Reshaping a nanobody against Ruminococcus acyl carrier protein

The surface this nanobody covers on the acyl carrier protein of Ruminococcus centers on a helix, where hydrophobic side chains lie beside acidic ones, and runs into the neighboring loop and strand. Every statement about binding is inferred from predicted structures, with nothing measured.

Target sequence: MKVDIERVIEIIREELCVDDDVEINGDTKLRQELEMDSLDTISLISALEDEYDINEELNYTDLITVNDIVDVIKQYV

Starting nanobody: EVQLQESGGGLVQAGGSLRLSCAASGSLPSNYDMGWYRQAPGKQREVVAVITSRGSTFYVDSVKGRFTISRDNAKNTVYLQMNSLKPEDTAVYYCNVFLRGRNREFEWGKGTLVTVSS

Backbone model:
Amino acid sequence: MKVDIERVIEIIREELCVDDDVEINGDTKLRQELEMDSLDTISLISALEDEYDINEELNYTDLITVNDIVDVIKQYV
Amino acid sequence: EVQLQESGGGLVQAGGSLRLSCAASGSLPSNYDMGWYRQAPGKQREVVAVITSRGSTFYVDSVKGRFTISRDNAKNTVYLQMNSLKPEDTAVYYCNVFLRGRNREFEWGKGTLVTVSS
């Protein structure tokens, strides 16, 4: 299954309630630019598990950028 | 429309263990996350542990290695096994069911008191 970064960005925008005028790309820093906290992380992980039908616990301890999320998902699809 | 019922709280000596349970009923979505929060006197309610519908877990650092969250999806029930309890774990423990996102719709239980004596 191909992991589409634009779809991942859509999910991030929905889960974190990011305004349409805020740019999100692969280099966007989750904590610094999107103010993602620990609960946001779990919420996003839950949404990604459902989107990509992942039934294994994701390793999310080192997520810094949007590209890191894509790289983690690629390990399970 | 969602009803939550916690149980398992009580008084326990430091170093002891308790197991909390929370059964959810009512108008539950097909996928939902469950969690445990706690509130000590004079403090804000804080997250303790969360478990996703797929089984991924999160713990606040102060309970890692001592507390274990689990769920039985067939019973819509979340559990919190609390080992090696400390007086600072004393709080009212709340379970919740939450929808994802920053506009999270939270359903809260009434809470169950855990008192850890030194």
């Amino acid at each position: 299954m191909k992991v589409d970064i634009e779809r991942v960005i859509e999910i991030i925008r929905e889960e974190l309630c990011v305004d349409d005028d805020v740019e999100i790309n692969g280099d966007t820093k989750l904590r610094q630019e999107l103010e993602m906290d620990s609960l946001d992380t779990i919420s996003l992980i839950s949404a990604l598990e459902d989107e990509y039908d992942i039934n294994e616990e994701l390793n999310y301890t080192d997520l810094i950028t949007v590209n890191d999320i894509v790289d983690v998902i690629k390990q399970y699809v | 429309e969602v009803q939550l019922q916690e149980s398992g709280g009580g008084l326990v000596q430091a170093g002891g263990s308790l197991r909390l349970s929370c059964a959810a009923s009512g108008s539950l979505p097909s996928n939902y996350d469950m969690g445990w929060y706690r509130q000590a006197p004079g403090k804000q309610r804080e997250v303790v542990a969360v478990i996703t519908s797929r089984g991924s877990t999160f713990y606040v650092d102060s309970v890692k290695g001592r507390f274990t969250i689990s769920r039985d999806n067939a019973k819509n029930t979340v559990y919190l096994q609390m080992n090696s309890l400390k007086p600072e774990d004393t709080a009212v423990y709340y379970c919740n069911v939450f929808l994802r996102g920053r506009n999270r719709e939270f359903e809260w239980g009434k809470g169950t008191l855990v008192t850890v004596s030194s």

Residues are numbered sequentially along each chain, without an antibody numbering scheme. Mutations are always in the nanobody, whose binding loops are CDR1, CDR2 and CDR3. Each variant is compared with the parent sequence, the best design so far, and its mutations are carried forward only if it improves on that parent.

Arginine in place of Ser56, in CDR2, is predicted to be harmful. The serine hydrogen bonds to the target's Glu49, while the variant has no reliable pose. Arginine might seem a natural partner for glutamate, but its length may be hard to fit where a short hydroxyl already reaches.

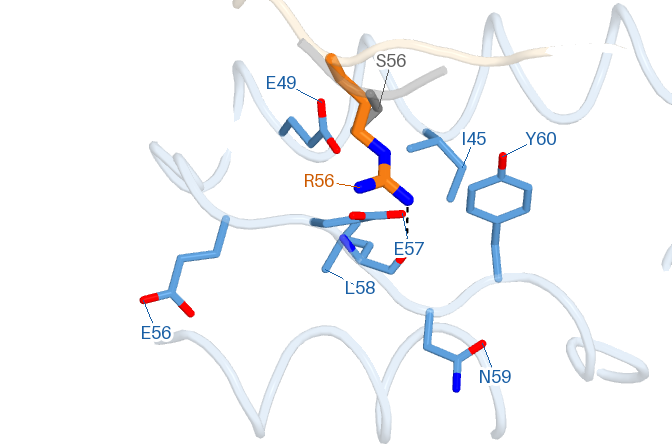
Arginine in place of Ser56 near the target's Glu49 and Glu56, with the old side chain gray, the new one orange and target residues blue. Each close-up shows one of several predicted models, with close polar atoms joined by dashes; the text follows the consensus of the predictions, so the two can differ.

Isoleucine in place of Ser56 is predicted to be very harmful. The model cannot place this variant with confidence. Isoleucine has no hydroxyl to offer the target's Glu49, and putting hydrocarbon against that carboxylate is a plausible cost.

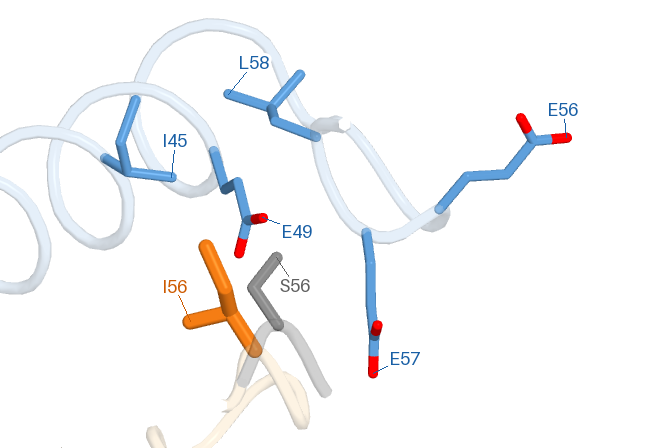
Isoleucine in place of Ser56, with the target's Ile45, Glu49 and Leu58.

Aspartate in place of Ser56, isoleucine in place of Phe58 in CDR2 and aspartate in place of Gly101 in CDR3 are together predicted to do great harm. In the parent, Ser56 bonds to the target's Glu49, Phe58 rests on its Ser38 and Ile42, and the Gly101 backbone bonds to its Glu15 and Ser43. No dependable pose remains. Added negative charge probably suits this acidic surface poorly, though no single mutation can be blamed.

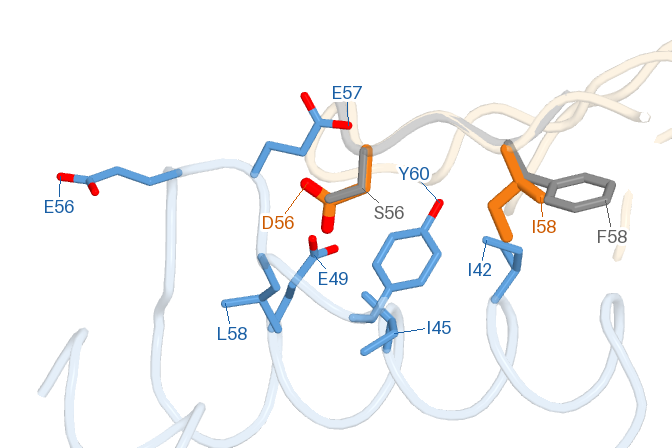
Aspartate in place of Ser56 and isoleucine in place of Phe58, overlaid on the parent's pose near the target's Ile42 and Glu49.

With threonine in place of Arg54, in CDR2, the prediction is one of severe harm. The arginine forms salt bridges with the target's Asp50 and Asp53, and hydrogen bonds to its Asn55 and the backbone of its Glu49 and Ile54. Threonine has neither the charge nor the reach for this, which likely explains why the pose becomes uncertain.

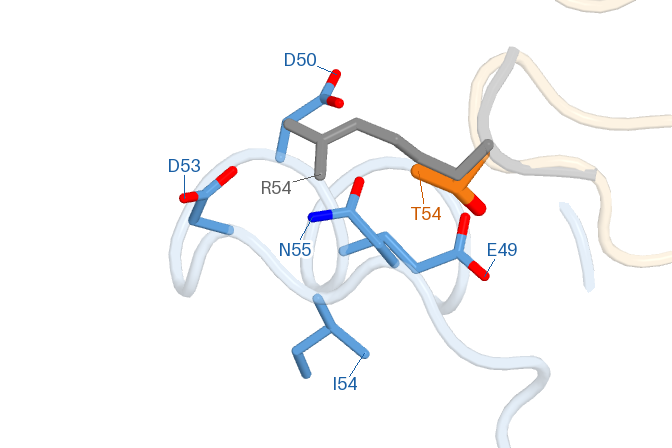
Threonine in place of Arg54, overlaid on the parent's pose beside the target's Asp50 and Asp53.

A variant with lysine in place of Arg54 and, in CDR3, asparagine in place of Arg100 and histidine in place of Arg104 is predicted to be very harmful. Besides the contacts of Arg54, the parent has Arg100 paired with the target's Asp50 and Arg104 with its Asp40. The variant finds no trustworthy pose. Lysine keeps its charge, but asparagine is neutral and histidine mostly so, and the combined loss may be too much.

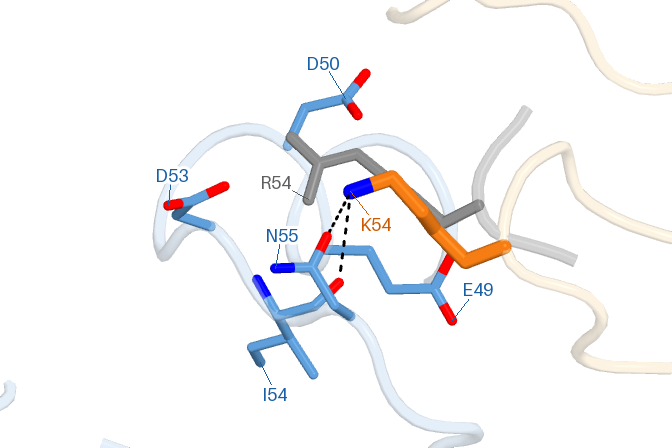
Lysine in place of Arg54, with the target's Glu49, Asp50 and Asp53.

Phenylalanine in place of Ser56 is predicted to be harmful. The ring lies against the target's Glu49, Asn55, Glu56 and Glu57, but the serine's hydrogen bond is gone. So are the bonds from the nanobody's Thr52 and Arg54 to the target's Glu49, and from its Thr57 to the target's Tyr60. The new packing appears to come at the expense of the surrounding polar network.

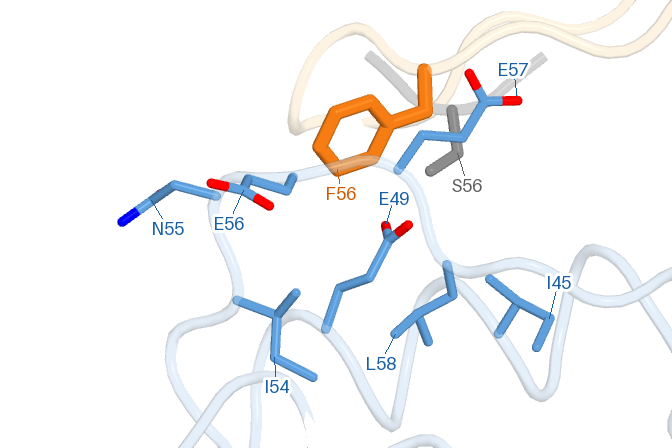
Phenylalanine in place of Ser56, among the target's Glu49, Asn55, Glu56 and Glu57.

Combining phenylalanine in place of Ser56 with lysine in place of Arg100 and leucine in place of Arg102, in CDR3, is predicted to be highly harmful. The parent's Arg102 pairs with the target's Asp40 and bonds to the backbone of its Leu16, Leu34 and Glu35, which a leucine side chain cannot do. The pose is now unreliable. Phenylalanine alone does less damage, so the CDR3 mutations seem to add to it, in unknown shares.

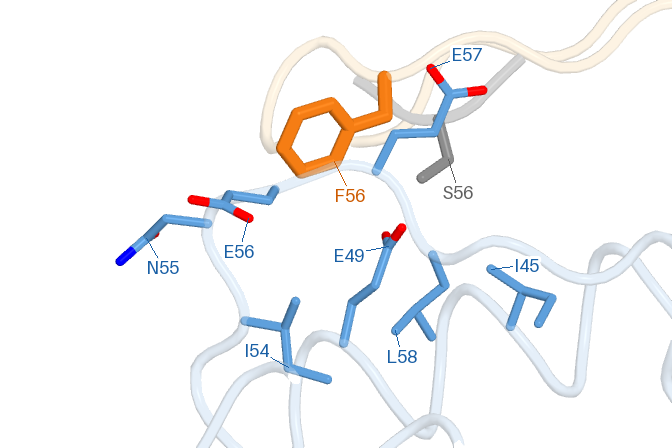
Phenylalanine in place of Ser56, with the target's Ile45, Glu49 and Leu58.

Leucine in place of Phe58 is predicted to be helpful. It keeps the ring's contacts with the target's Ser38 and Ile42 and also reaches Leu39. A smaller aliphatic side chain may settle more easily against this hydrophobic part of the helix. This variant becomes the parent sequence.

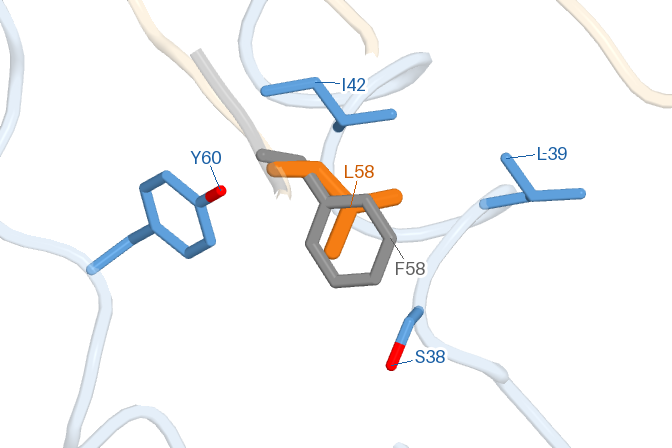
Leucine in place of Phe58, against the target's Ser38, Leu39 and Ile42.

Within CDR2, tyrosine in place of Gly55, threonine in place of Ser56 and methionine in place of Leu58 are jointly predicted to be helpful. Threonine keeps the serine's hydrogen bonds to the target's Glu49 and Leu58 backbone, and adds packing against the target's Ile42, Leu58 and Tyr60, plausibly through its extra methyl group. Methionine touches the same residues as leucine, and tyrosine, like glycine, only grazes the target's Glu57. The nanobody's Thr57 loses its bond to the target's Tyr60, while its Arg54 gains contact with the target's Ile54. The credit cannot be divided here, and all three mutations enter the parent sequence.

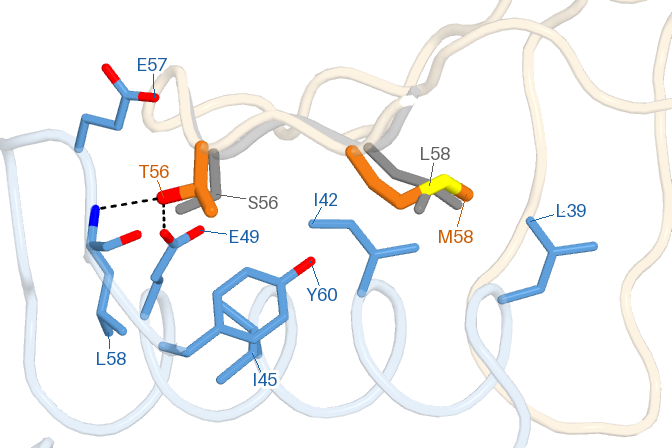
Threonine in place of Ser56 and methionine in place of Leu58, with the target's Leu39, Ile42, Glu49 and Tyr60.

Leucine in place of Met58 is predicted to be harmful. In this setting leucine touches the target's Ser38 and Ile42 but misses Leu39, which methionine reaches. This reversal isolates methionine's value in the current parent, and suggests that its longer, flexible chain follows the surface better.

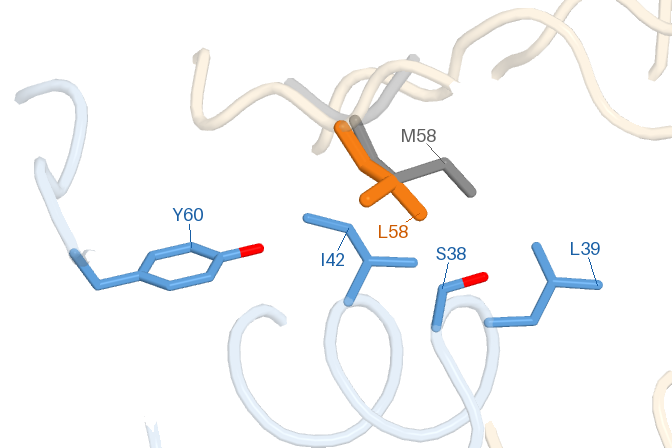
Leucine in place of Met58, near the target's Ser38, Leu39 and Ile42.

Serine in place of Thr56, tyrosine in place of Met58 and glutamate in place of Leu99, in CDR3, make a variant predicted to be very harmful. Serine keeps the hydrogen bonds but gives up threonine's packing. Tyrosine loses the target's Leu39, though its backbone bonds to the target's Tyr60 and the nanobody's Phe106 picks up Leu39. Position 99 has no lasting target contact either way. Poorer packing and added negative charge could both contribute.

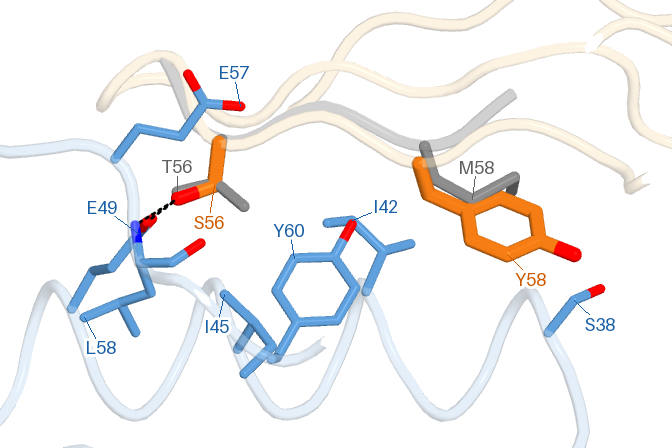
Serine in place of Thr56 and tyrosine in place of Met58, with the target's Ile42, Glu49 and Tyr60.

Phenylalanine in place of Thr52, in CDR2, is predicted to do great harm. Threonine sits against the target's Ile42 and Ser46 and hydrogen bonds to its Glu49, whereas the variant has no settled pose. The ring cannot make that bond and, with this parent's neighboring side chains, may be difficult to accommodate.

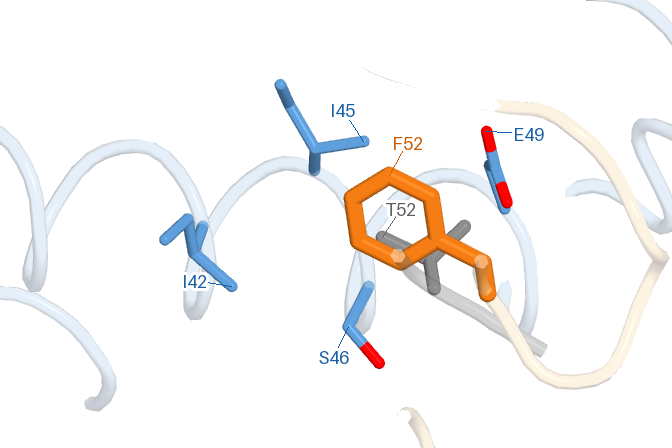
Phenylalanine in place of Thr52, with the target's Ile42, Ile45, Ser46 and Glu49.

Serine in place of Thr56 together with lysine in place of Arg104 is predicted to be severely harmful. Serine again loses the packing on the target's Ile42, Leu58 and Tyr60. Lysine makes no stable contact, where arginine touches the target's Leu39 and pairs with its Asp40. The nanobody's Thr57 regains its bond to the target's Tyr60, and its Arg54 leaves the target's Ile54. Both mutations are chemically conservative, yet each gives up contacts, and either could drive the result.

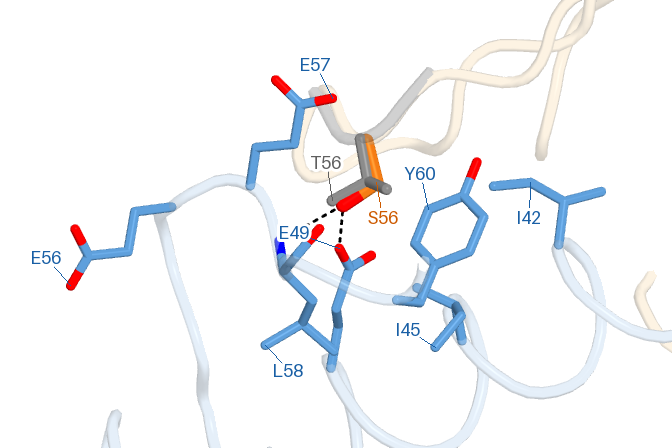
Serine in place of Thr56, near the target's Ile42, Glu49, Leu58 and Tyr60.

Threonine in place of Asp33, in CDR1, together with phenylalanine in place of Thr52 is predicted to be helpful. The aspartate's hydrogen bond to the target's Ser46 gives way to a light touch on Ile42 and Ser46. The ring gives up the bond to Glu49 but lies on the target's Ile42, Ile45 and Ser46. The pose shifts, bringing framework Tyr37 onto the target's Ser38 and Leu39, while Arg54 lets go of the target's Ile54 and Asn55.

Since phenylalanine alone is predicted to harm the same parent, its benefit depends on the mutation at position 33. Removing a charge beside the ring may allow the new fit, although threonine alone is untested. Both mutations pass into the parent sequence.

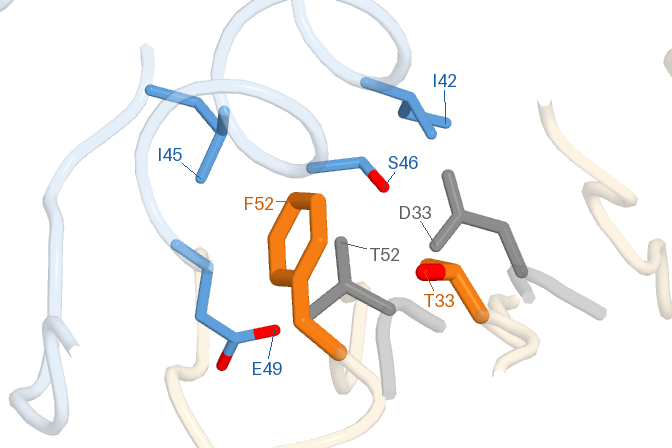
Phenylalanine in place of Thr52 and threonine in place of Asp33, with the target's Ile42, Ile45 and Ser46.

Lysine in place of Asn31, in CDR1, with tryptophan in place of Tyr59, in CDR2, is predicted to be harmful. Lysine turns a hydrogen bond with the target's Asp50 into a salt bridge. Tryptophan keeps the backbone bonds to the target's Leu58 and Tyr60 but loses tyrosine's packing on Glu57. The nanobody's Thr56 and Val60 also gain contacts, so the contacts do not readily explain the decline.

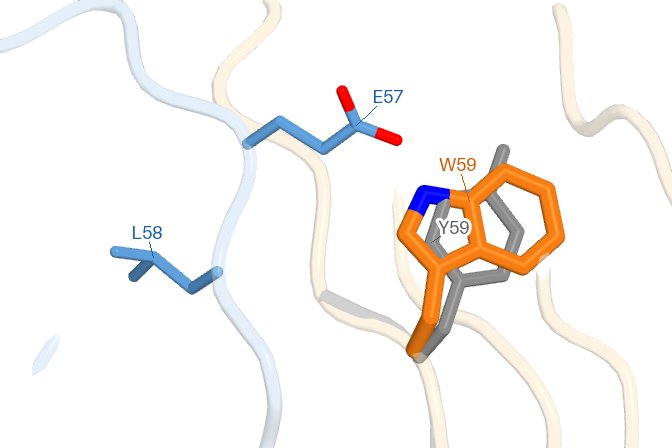
Tryptophan in place of Tyr59, beside the target's Glu57 and Leu58.

For tyrosine in place of Met58, the predicted effect is very harmful. In the shifted pose, methionine nestles against the target's Thr41, Leu58 and Tyr60, while the variant cannot be placed reliably. A rigid ring probably fits poorly here, in keeping with the earlier gain from replacing phenylalanine.

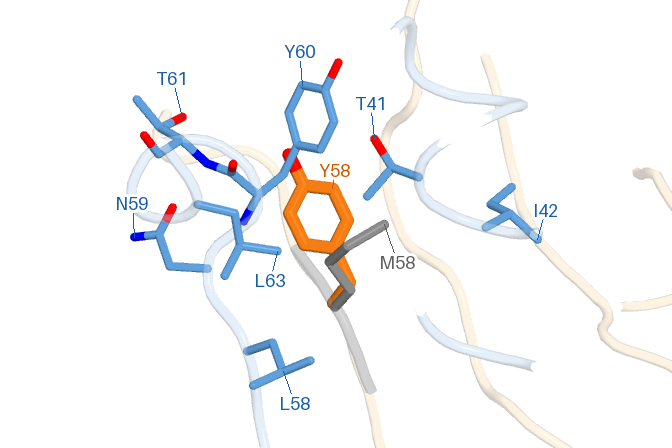
Tyrosine in place of Met58, overlaid on the parent's pose near the target's Thr41, Leu58 and Tyr60.

Asparagine in place of Arg54 is predicted to be highly harmful. The arginine now lies along the target's Glu49, bonds to it through its own backbone and forms a salt bridge with Asp53. Short, neutral asparagine cannot replace that charge pair, a likely contributor to the uncertain pose.

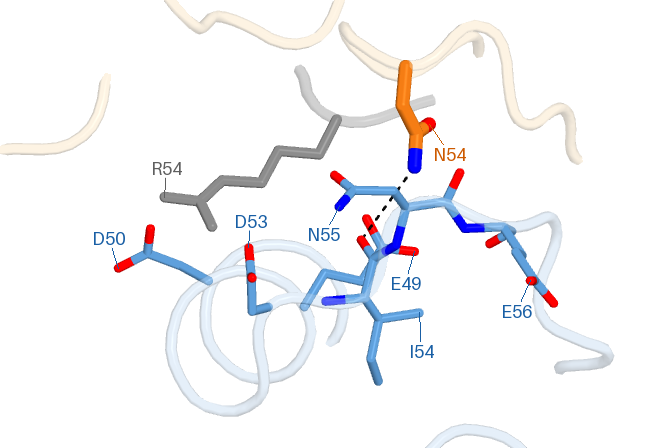
Asparagine in place of Arg54, with the target's Glu49, Asp50 and Asp53.

Isoleucine in place of Arg54, methionine in place of Tyr55 and isoleucine in place of Thr57, all in CDR2, are together predicted to be harmful. Backbone hydrogen bonds survive, from positions 54 and 55 to the target's Glu49 and from position 57 to its Glu56 and Leu58. Isoleucine at 54 still lies against Glu49, but the salt bridge to Asp53 is gone. That loss is the likeliest cause, though the mutations are not separated.

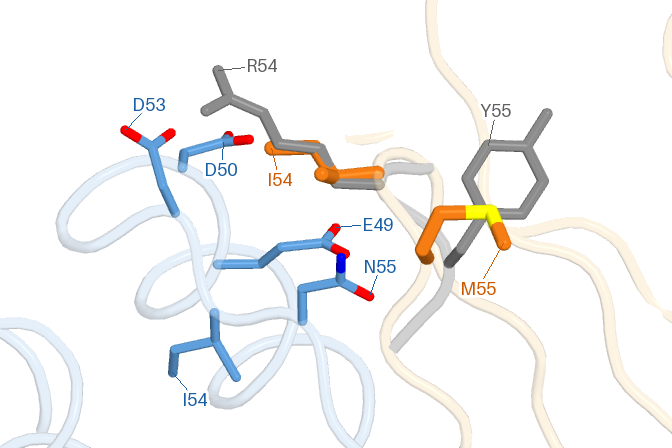
Isoleucine in place of Arg54 and methionine in place of Tyr55, near the target's Glu49 and Asp53.

The best design overall carries Thr33, Phe52, Tyr55, Thr56 and Met58. It is predicted to be a large improvement on the start, and its interface is modelled with confidence.

Final nanobody: EVQLQESGGGLVQAGGSLRLSCAASGSLPSNYTMGWYRQAPGKQREVVAVIFSRYTTMYVDSVKGRFTISRDNAKNTVYLQMNSLKPEDTAVYYCNVFLRGRNREFEWGKGTLVTVSS

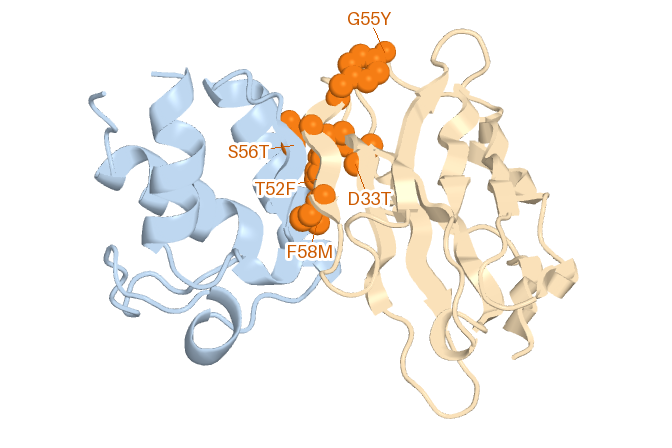
The final complex, with the target pale blue, the nanobody pale orange and side chains that differ from the start as orange spheres.

Against this target, the predictions favor hydrophobic cover for the helix around Leu39, Ile42 and Ile45. The nanobody supplies it through Phe52, accompanied by Thr33, along with Tyr37, Val50, Phe98, Phe106 and Trp108. Position 58 does best with flexible methionine, which meets the target's Thr41, Leu58 and Tyr60.

The acidic residues favor well-placed polar partners: the nanobody's Arg54 for the target's Asp53, its Arg100 for Asp50, and its Ser53, Thr56 and CDR2 backbone for Glu49. Position 56 suits a small hydroxyl side chain, and the backbone of the nanobody's Thr57 and Tyr59 pairs with the target's strand. The predictions argue against replacing Arg54, putting bulky or purely hydrophobic residues at 56, placing an aromatic ring at 58, or introducing Phe52 while Asp33 remains. Added acidic residues and replaced CDR3 arginines also fare poorly, though only tested in combinations, and extra positive charge is no guarantee of a predicted gain.